# Mutating a minibinder against thioredoxin

The target was thioredoxin from Pseudomonadota.

Target sequence: MATVAVTDDTFDAEVKNSDIPVVVDFWAEWCGPCKQIGPALEEISAEMGDKVKIAKVDVDSNPNTATQLGIRGIPALFIFKNGEVISNRAGAAPKAALQSWIEDSI

Starting binder sequence: DNDDEDELVILKFQIPRRAVRDEDDGFDVVYRILRRMFRDYSEDDLRRFPLFLFEDGDFYFFSFRFRRGDIRFRRLFR

Predicted structure:
Amino acid sequence: MATVAVTDDTFDAEVKNSDIPVVVDFWAEWCGPCKQIGPALEEISAEMGDKVKIAKVDVDSNPNTATQLGIRGIPALFIFKNGEVISNRAGAAPKAALQSWIEDSI
Amino acid sequence: DNDDEDELVILKFQIPRRAVRDEDDGFDVVYRILRRMFRDYSEDDLRRFPLFLFEDGDFYFFSFRFRRGDIRFRRLFR
């Protein structure tokens, strides 16, 4: 599975109403550390397949969800399961750290 | 005028990490700048708009964003 672009308008359908756990990556184009983890998230999405969905929300064009979650710093990663946040982490990290975190949380 | 109301404006700030004690202090600096730019708005008003941060190298980077119709933009003279 590849990562999916999600907007404020599609967030409920793509994330909260998802049948599988969703990792949400809040990012922006001008954020170097955000872009550094992009390839790692693509690899994790491909490797984990249908076990997890990875959604990417650009906070410059879709700020509402990030604001509602109280996000100040990016990148910020959230795991949703059954419509609820079950874990989150701030900041960039190596692929192995991100994948272990996702696997341990879902 | 109506076409301008939905225009997204992004103001970016770069603050050396050594110039402030922490992220909270960095936010305070940014809001002081914003209050000077938008003198008709209180800090509480400005806090209603998204303000995001990331740290990269020796700097904190801040992004303050608003739709043009949401803030009456006044030019500040120096």

Every structure and verdict on binding here was computed, and none was measured.

## Round 1: D56L/R65K

Binder D56 rested on target P33, while binder R65 lay against target D60 and P63 and hydrogen-bonded to the D60 backbone. Replacing both was predicted to be harmful, so the starting design remained the current lead. The mutant could not be placed reliably on the target, leaving no contacts to explain the loss.

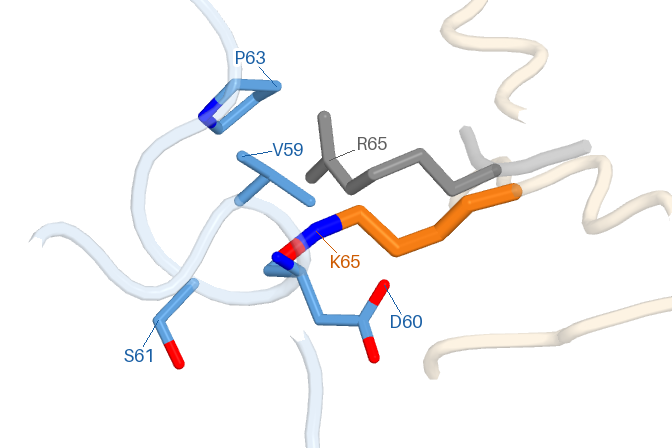
R65K near target D60 and P63, with the old side chain gray, the new one orange and target residues blue. Throughout, dashed lines are the polar contacts of just the one model drawn; the description keeps to bonds found in a majority of the models.

## Round 2: F52Y

This mutation added a hydroxyl to F52, on the binder's second strand, which sat against target V59, A66 and I71. The design ranked lower. Y52 left A66 and reached target W30, R72 and I74, while binder I10 and P50 lost their contacts with target D60 and P63, respectively. The hydroxyl may have been awkward in this largely nonpolar patch.

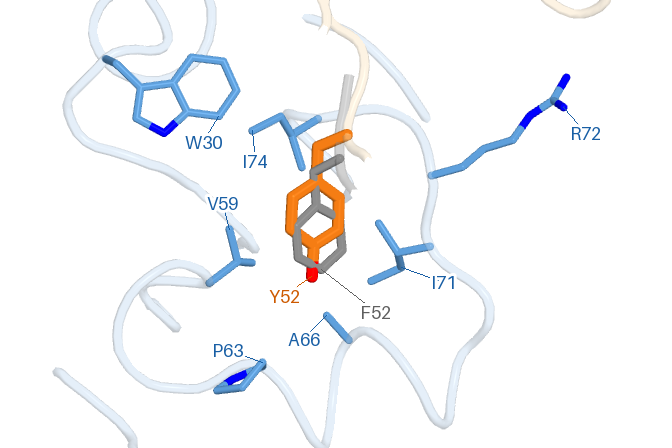
F52Y among target W30, V59, A66 and I71.

## Round 3: L53Y/D56E

Binder L53 formed backbone-to-backbone hydrogen bonds with target R72 and I74, and binder D56 touched target P33. The pair brought a predicted gain and became the current lead. Y53 kept the backbone bonds and also lay against target R72 and G73, while E56 stayed on P33. The ring's added surface is a plausible cause, although neither mutation was tested alone.

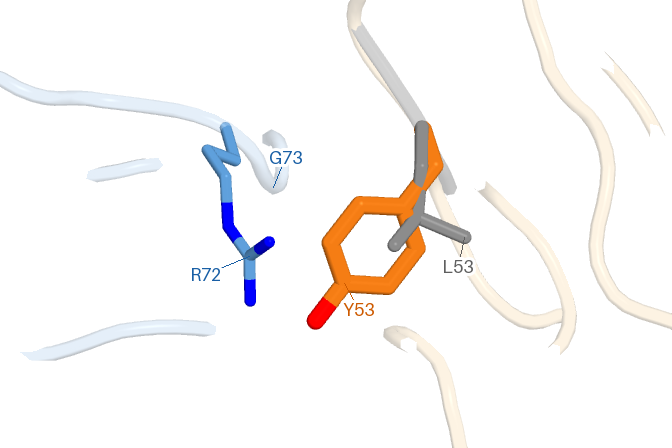
L53Y beside target R72 and G73.

## Round 4: K12R

K12, on the binder's first strand, leaned on target W30. Arginine there was predicted to be harmless but no improvement, and it was not kept. R12 also met W30, though binder F61 lost touch with it. Either long, positive side chain could apparently lie along the tryptophan.

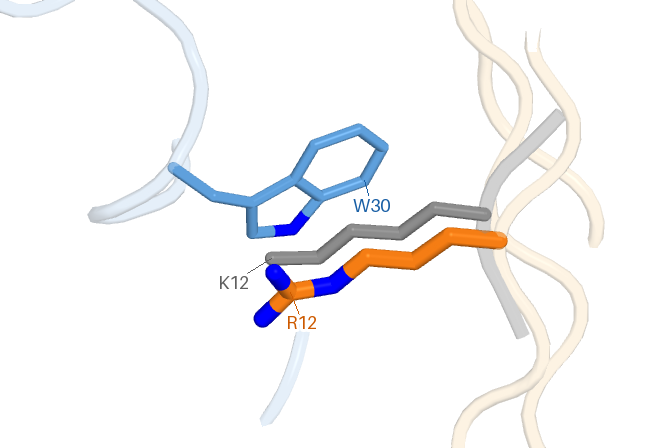
K12R next to target W30.

## Round 5: E23W/S63F

E23, on the binder's second helix, formed a salt bridge with target R72, and S63, on its third strand, touched target W30. Making both aromatic was expected to reduce affinity. W23 found no lasting contact, and binder R47 ended up near the like-charged target R72. F63 met W30, but binder K12 and F61 no longer did. Poorer charge pairing, crowding or both could have been responsible.

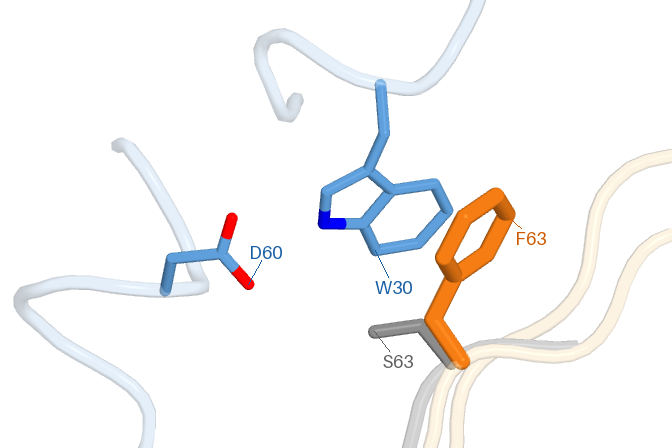
S63F near target W30 and D60.

## Round 6: P50V/F54V

Binder P50, in a loop, touched target P63, and binder F54 covered target W30, C31, P33 and I74. Valine at both positions gave a large predicted loss. The valines retained those same partners, so the contacts alone did not explain it. A smaller side chain at 54 may have filled the site less well, or the loop may have missed proline's rigidity.

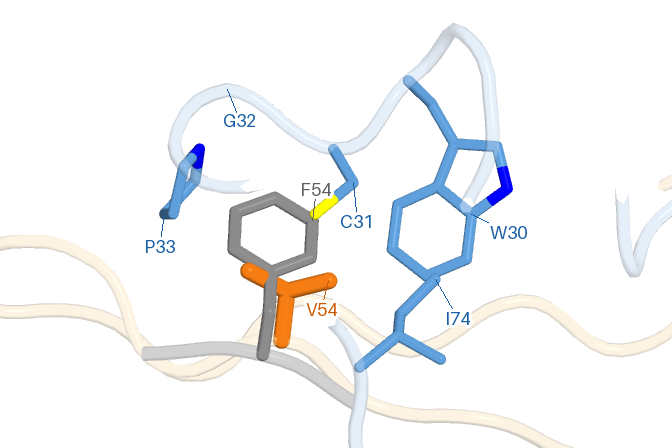
F54V with target W30, C31, P33 and I74.

## Round 7: F52L/F62W

Binder F52 now contacted target V59, A66, I71 and R72, whereas binder F62 only grazed target W30. The double mutant ranked far lower than the current lead. L52 gained W30 but lost A66, W62 had no stable partner, and binder P50 came away from target P63. Leucine perhaps could not span the patch as a ring did, though W62 may have contributed.

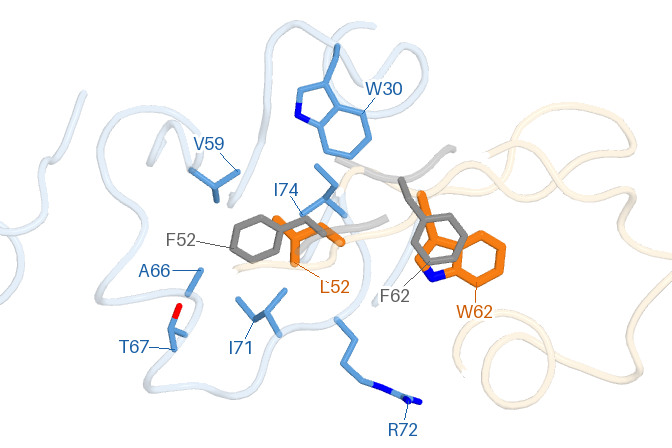
F52L/F62W with target W30, V59, A66 and I71.

## Round 8: E43L/R65T

E43, on the binder's third helix, had no regular contact with the target. Binder R65 still bonded to the backbone of target D60 and lay against D60 and P63. These mutations were predicted to be helpful, and both were carried forward. L43 remained off the interface and T65 merely brushed D60 and P63, so the contacts offered no clear reason, and neither mutation could be credited separately.

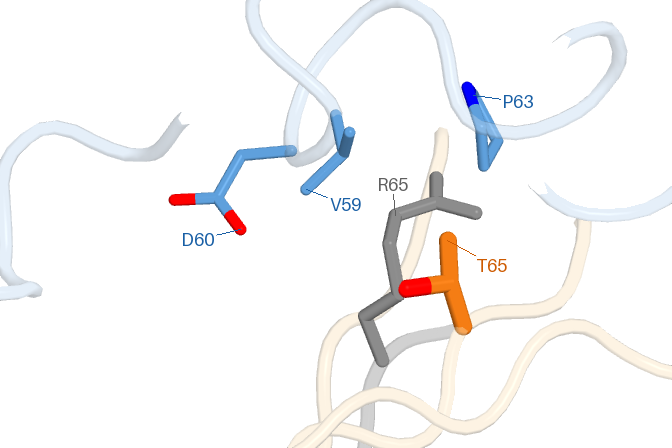
R65T near target V59, D60 and P63.

## Round 9: F54Y

Here a hydroxyl was added to binder F54, the ring over target W30, C31, P33 and I74. It was predicted to diminish binding. Y54 kept those neighbors and hydrogen-bonded to the W30 backbone, but binder F52 lost a contact with target P63, and binder F61 left W30. The new bond may not have repaid the cost of stripping water from the hydroxyl and shifting nearby residues.

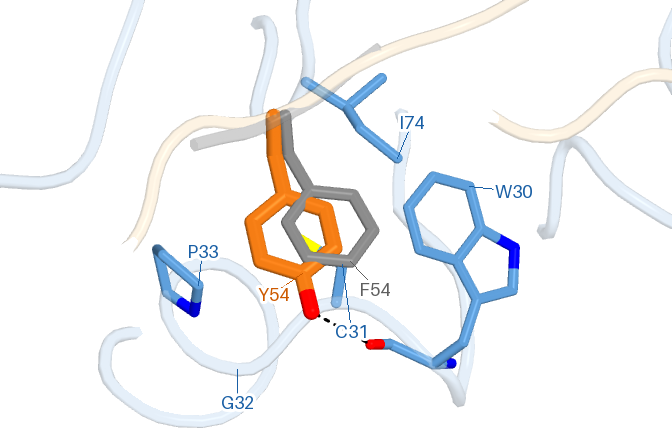
F54Y beside target W30, C31, P33 and I74.

## Round 10: L51K/F52N

Binder L51 only skimmed target I71 and R72, while binder F52 nestled against target V59, P63, A66 and I71. A predicted loss followed these polar substitutions. K51 stayed as peripheral as leucine had been, and N52 gave up the ring's partners for target I74 alone. Lost hydrophobic packing at 52 seemed the likelier cause.

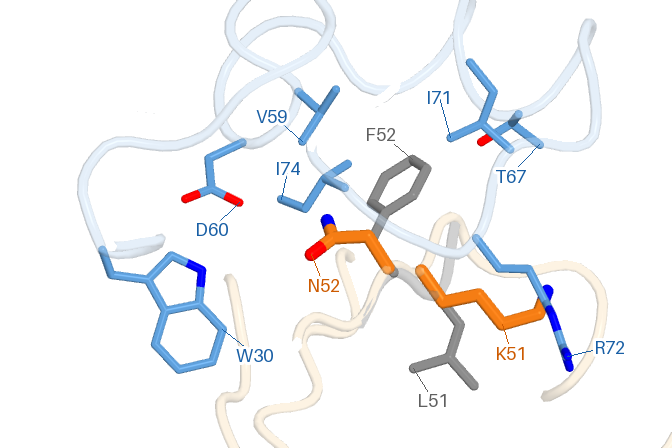
L51K/F52N with target V59, I71, R72 and I74.

## Round 11: S63G

This mutation removed the side chain of binder S63, which had rested on target W30. It was expected to enhance affinity and joined the current lead. G63 hardly reached W30, but binder I10 and F52 now did, and F52 also gained target I74 while leaving target P63. Removing the serine probably let the tryptophan settle against larger nonpolar groups.

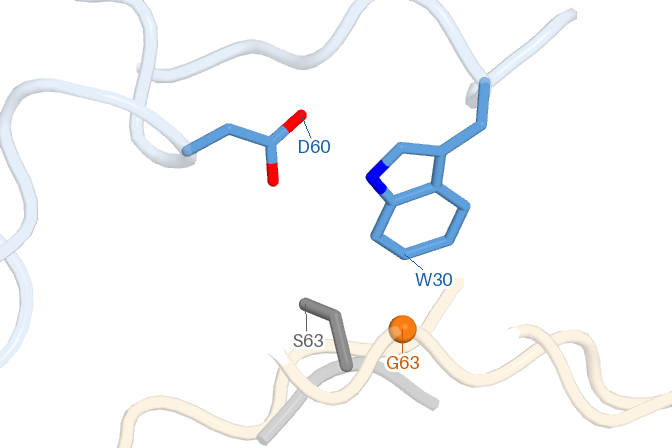
S63G near target W30 and D60.

## Round 12: L8Y

L8, on the binder's first strand, lay against target D60 and S61. With tyrosine there, the design ranked lower. Y8 held only S61, and binder F54 lost target I74, suggesting that the bulkier residue had nudged the binder out of position.

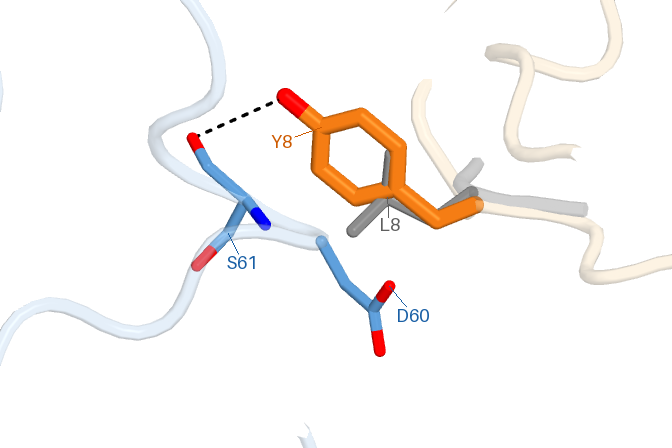
L8Y beside target D60 and S61.

## Round 13: F52S/Y53H

Binder F52 by now spanned target W30, V59, A66, I71, R72 and I74, and binder Y53 lay over target R72 and G73. Replacing both was predicted to be very harmful. S52 barely reached R72 and I74, while H53 kept the backbone bonds and G73 but no longer packed against R72. Backbone pairing seemed insufficient without the side-chain packing around it.

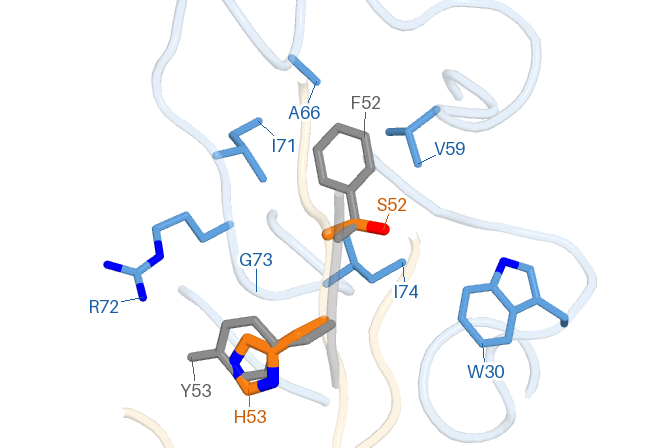
F52S/Y53H with target W30, V59, R72, G73 and I74.

## Round 14: I10T/F54Y

Binder I10 touched target W30 and D60, and binder F54 covered target W30, C31, P33 and I74. Predicted binding was essentially unchanged, so the current lead stood. T10 kept only W30, and Y54 lost I74. Tyrosine had ranked lower in round 9, so its effect may have depended on binder T10 or G63. The contacts did not settle the question.

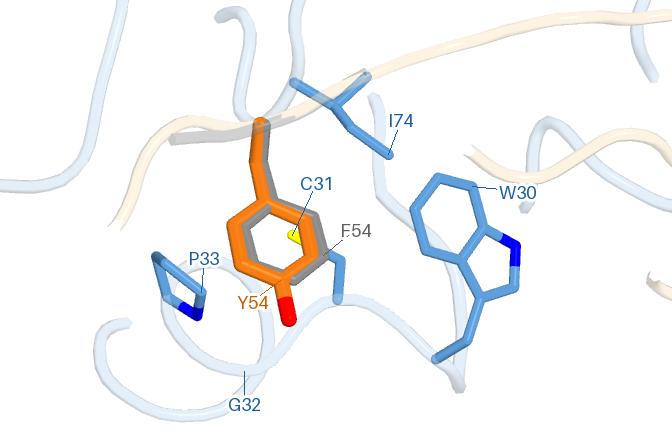
F54Y among target W30, C31, P33 and I74.

## Round 15: Y53M/G63A

Binder Y53 rested on target R72 and G73, and binder G63 lay just within reach of target W30. These mutations were expected to reduce affinity sharply. M53 retained only the backbone bonds. A63 met W30, while binder I10 lost W30 and binder T65 lost the hydrogen bond and packing it had by then with target D60. The missing ring, a methyl intruding beside W30, or both could explain the drop.

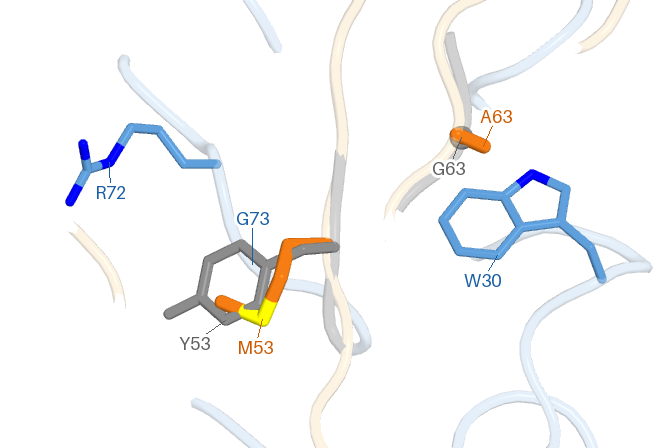
Y53M/G63A with target W30, R72 and G73.

## Round 16: L8M/F54R

Binder L8 contacted target D60 and S61, and binder F54 sat on target W30, C31, P33 and I74. The result was a large predicted loss. M8 only grazed D60, and R54 lost I74. A charge was probably unwelcome on this nonpolar surface, though M8 may have shared the blame.

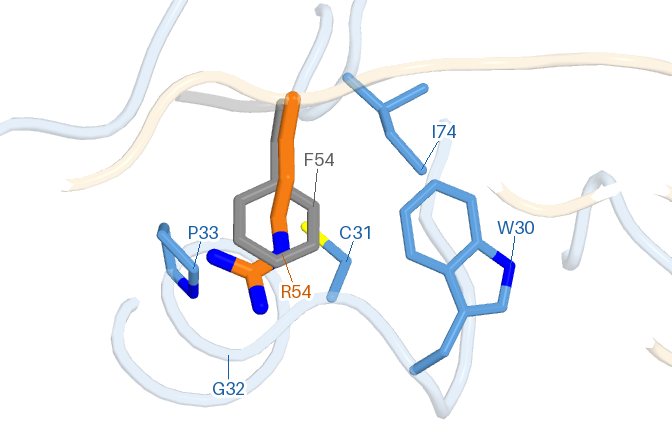
F54R near target W30, C31, P33 and I74.

## The design with E43L/L53Y/D56E/S63G/R65T

The best design overall combined the mutations from rounds 3, 8 and 11. It ranked far higher than the start, and its interface was predicted with confidence.

Final binder sequence: DNDDEDELVILKFQIPRRAVRDEDDGFDVVYRILRRMFRDYSLDDLRRFPLFYFEEGDFYFFGFTFRRGDIRFRRLFR

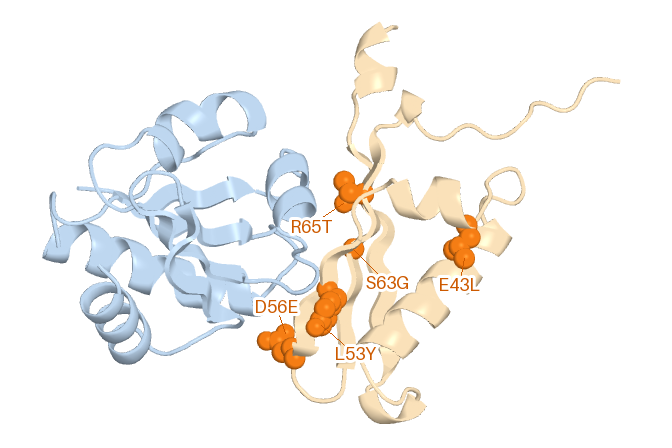
The whole final complex, with the target pale blue, the binder pale orange and side chains that differ from the start as orange spheres.

## What this thioredoxin wants from a binder

The predictions favored an aromatic stretch on the binder's second strand. F52 covered the patch around target V59, A66 and I71. Y53 paired its backbone with target R72 and I74 and packed over R72 and G73, and F54 covered target W30, C31, P33 and I74. Every design that replaced F52 ranked lower, as did those that replaced Y53 or put valine or arginine at 54, although most carried a second mutation. Tyrosine at 54 was at best neutral.

Beside target W30, the models preferred glycine at binder position 63, with binder I10 and a long side chain at 12, lysine or arginine, meeting the tryptophan. Acidic binder residues E23 and D24 formed salt bridges with target R72, and binder F27 packed against it. At the edges, binder L8 and T65 met target D60, binder P50 met target P63, and binder E56 met target P33.

The predictions argued against shrinking the central rings, putting polar groups at binder 52 or a charge at 54, adding bulk at 63 or tyrosine at 8, and, more tentatively, giving up negative charge near target R72.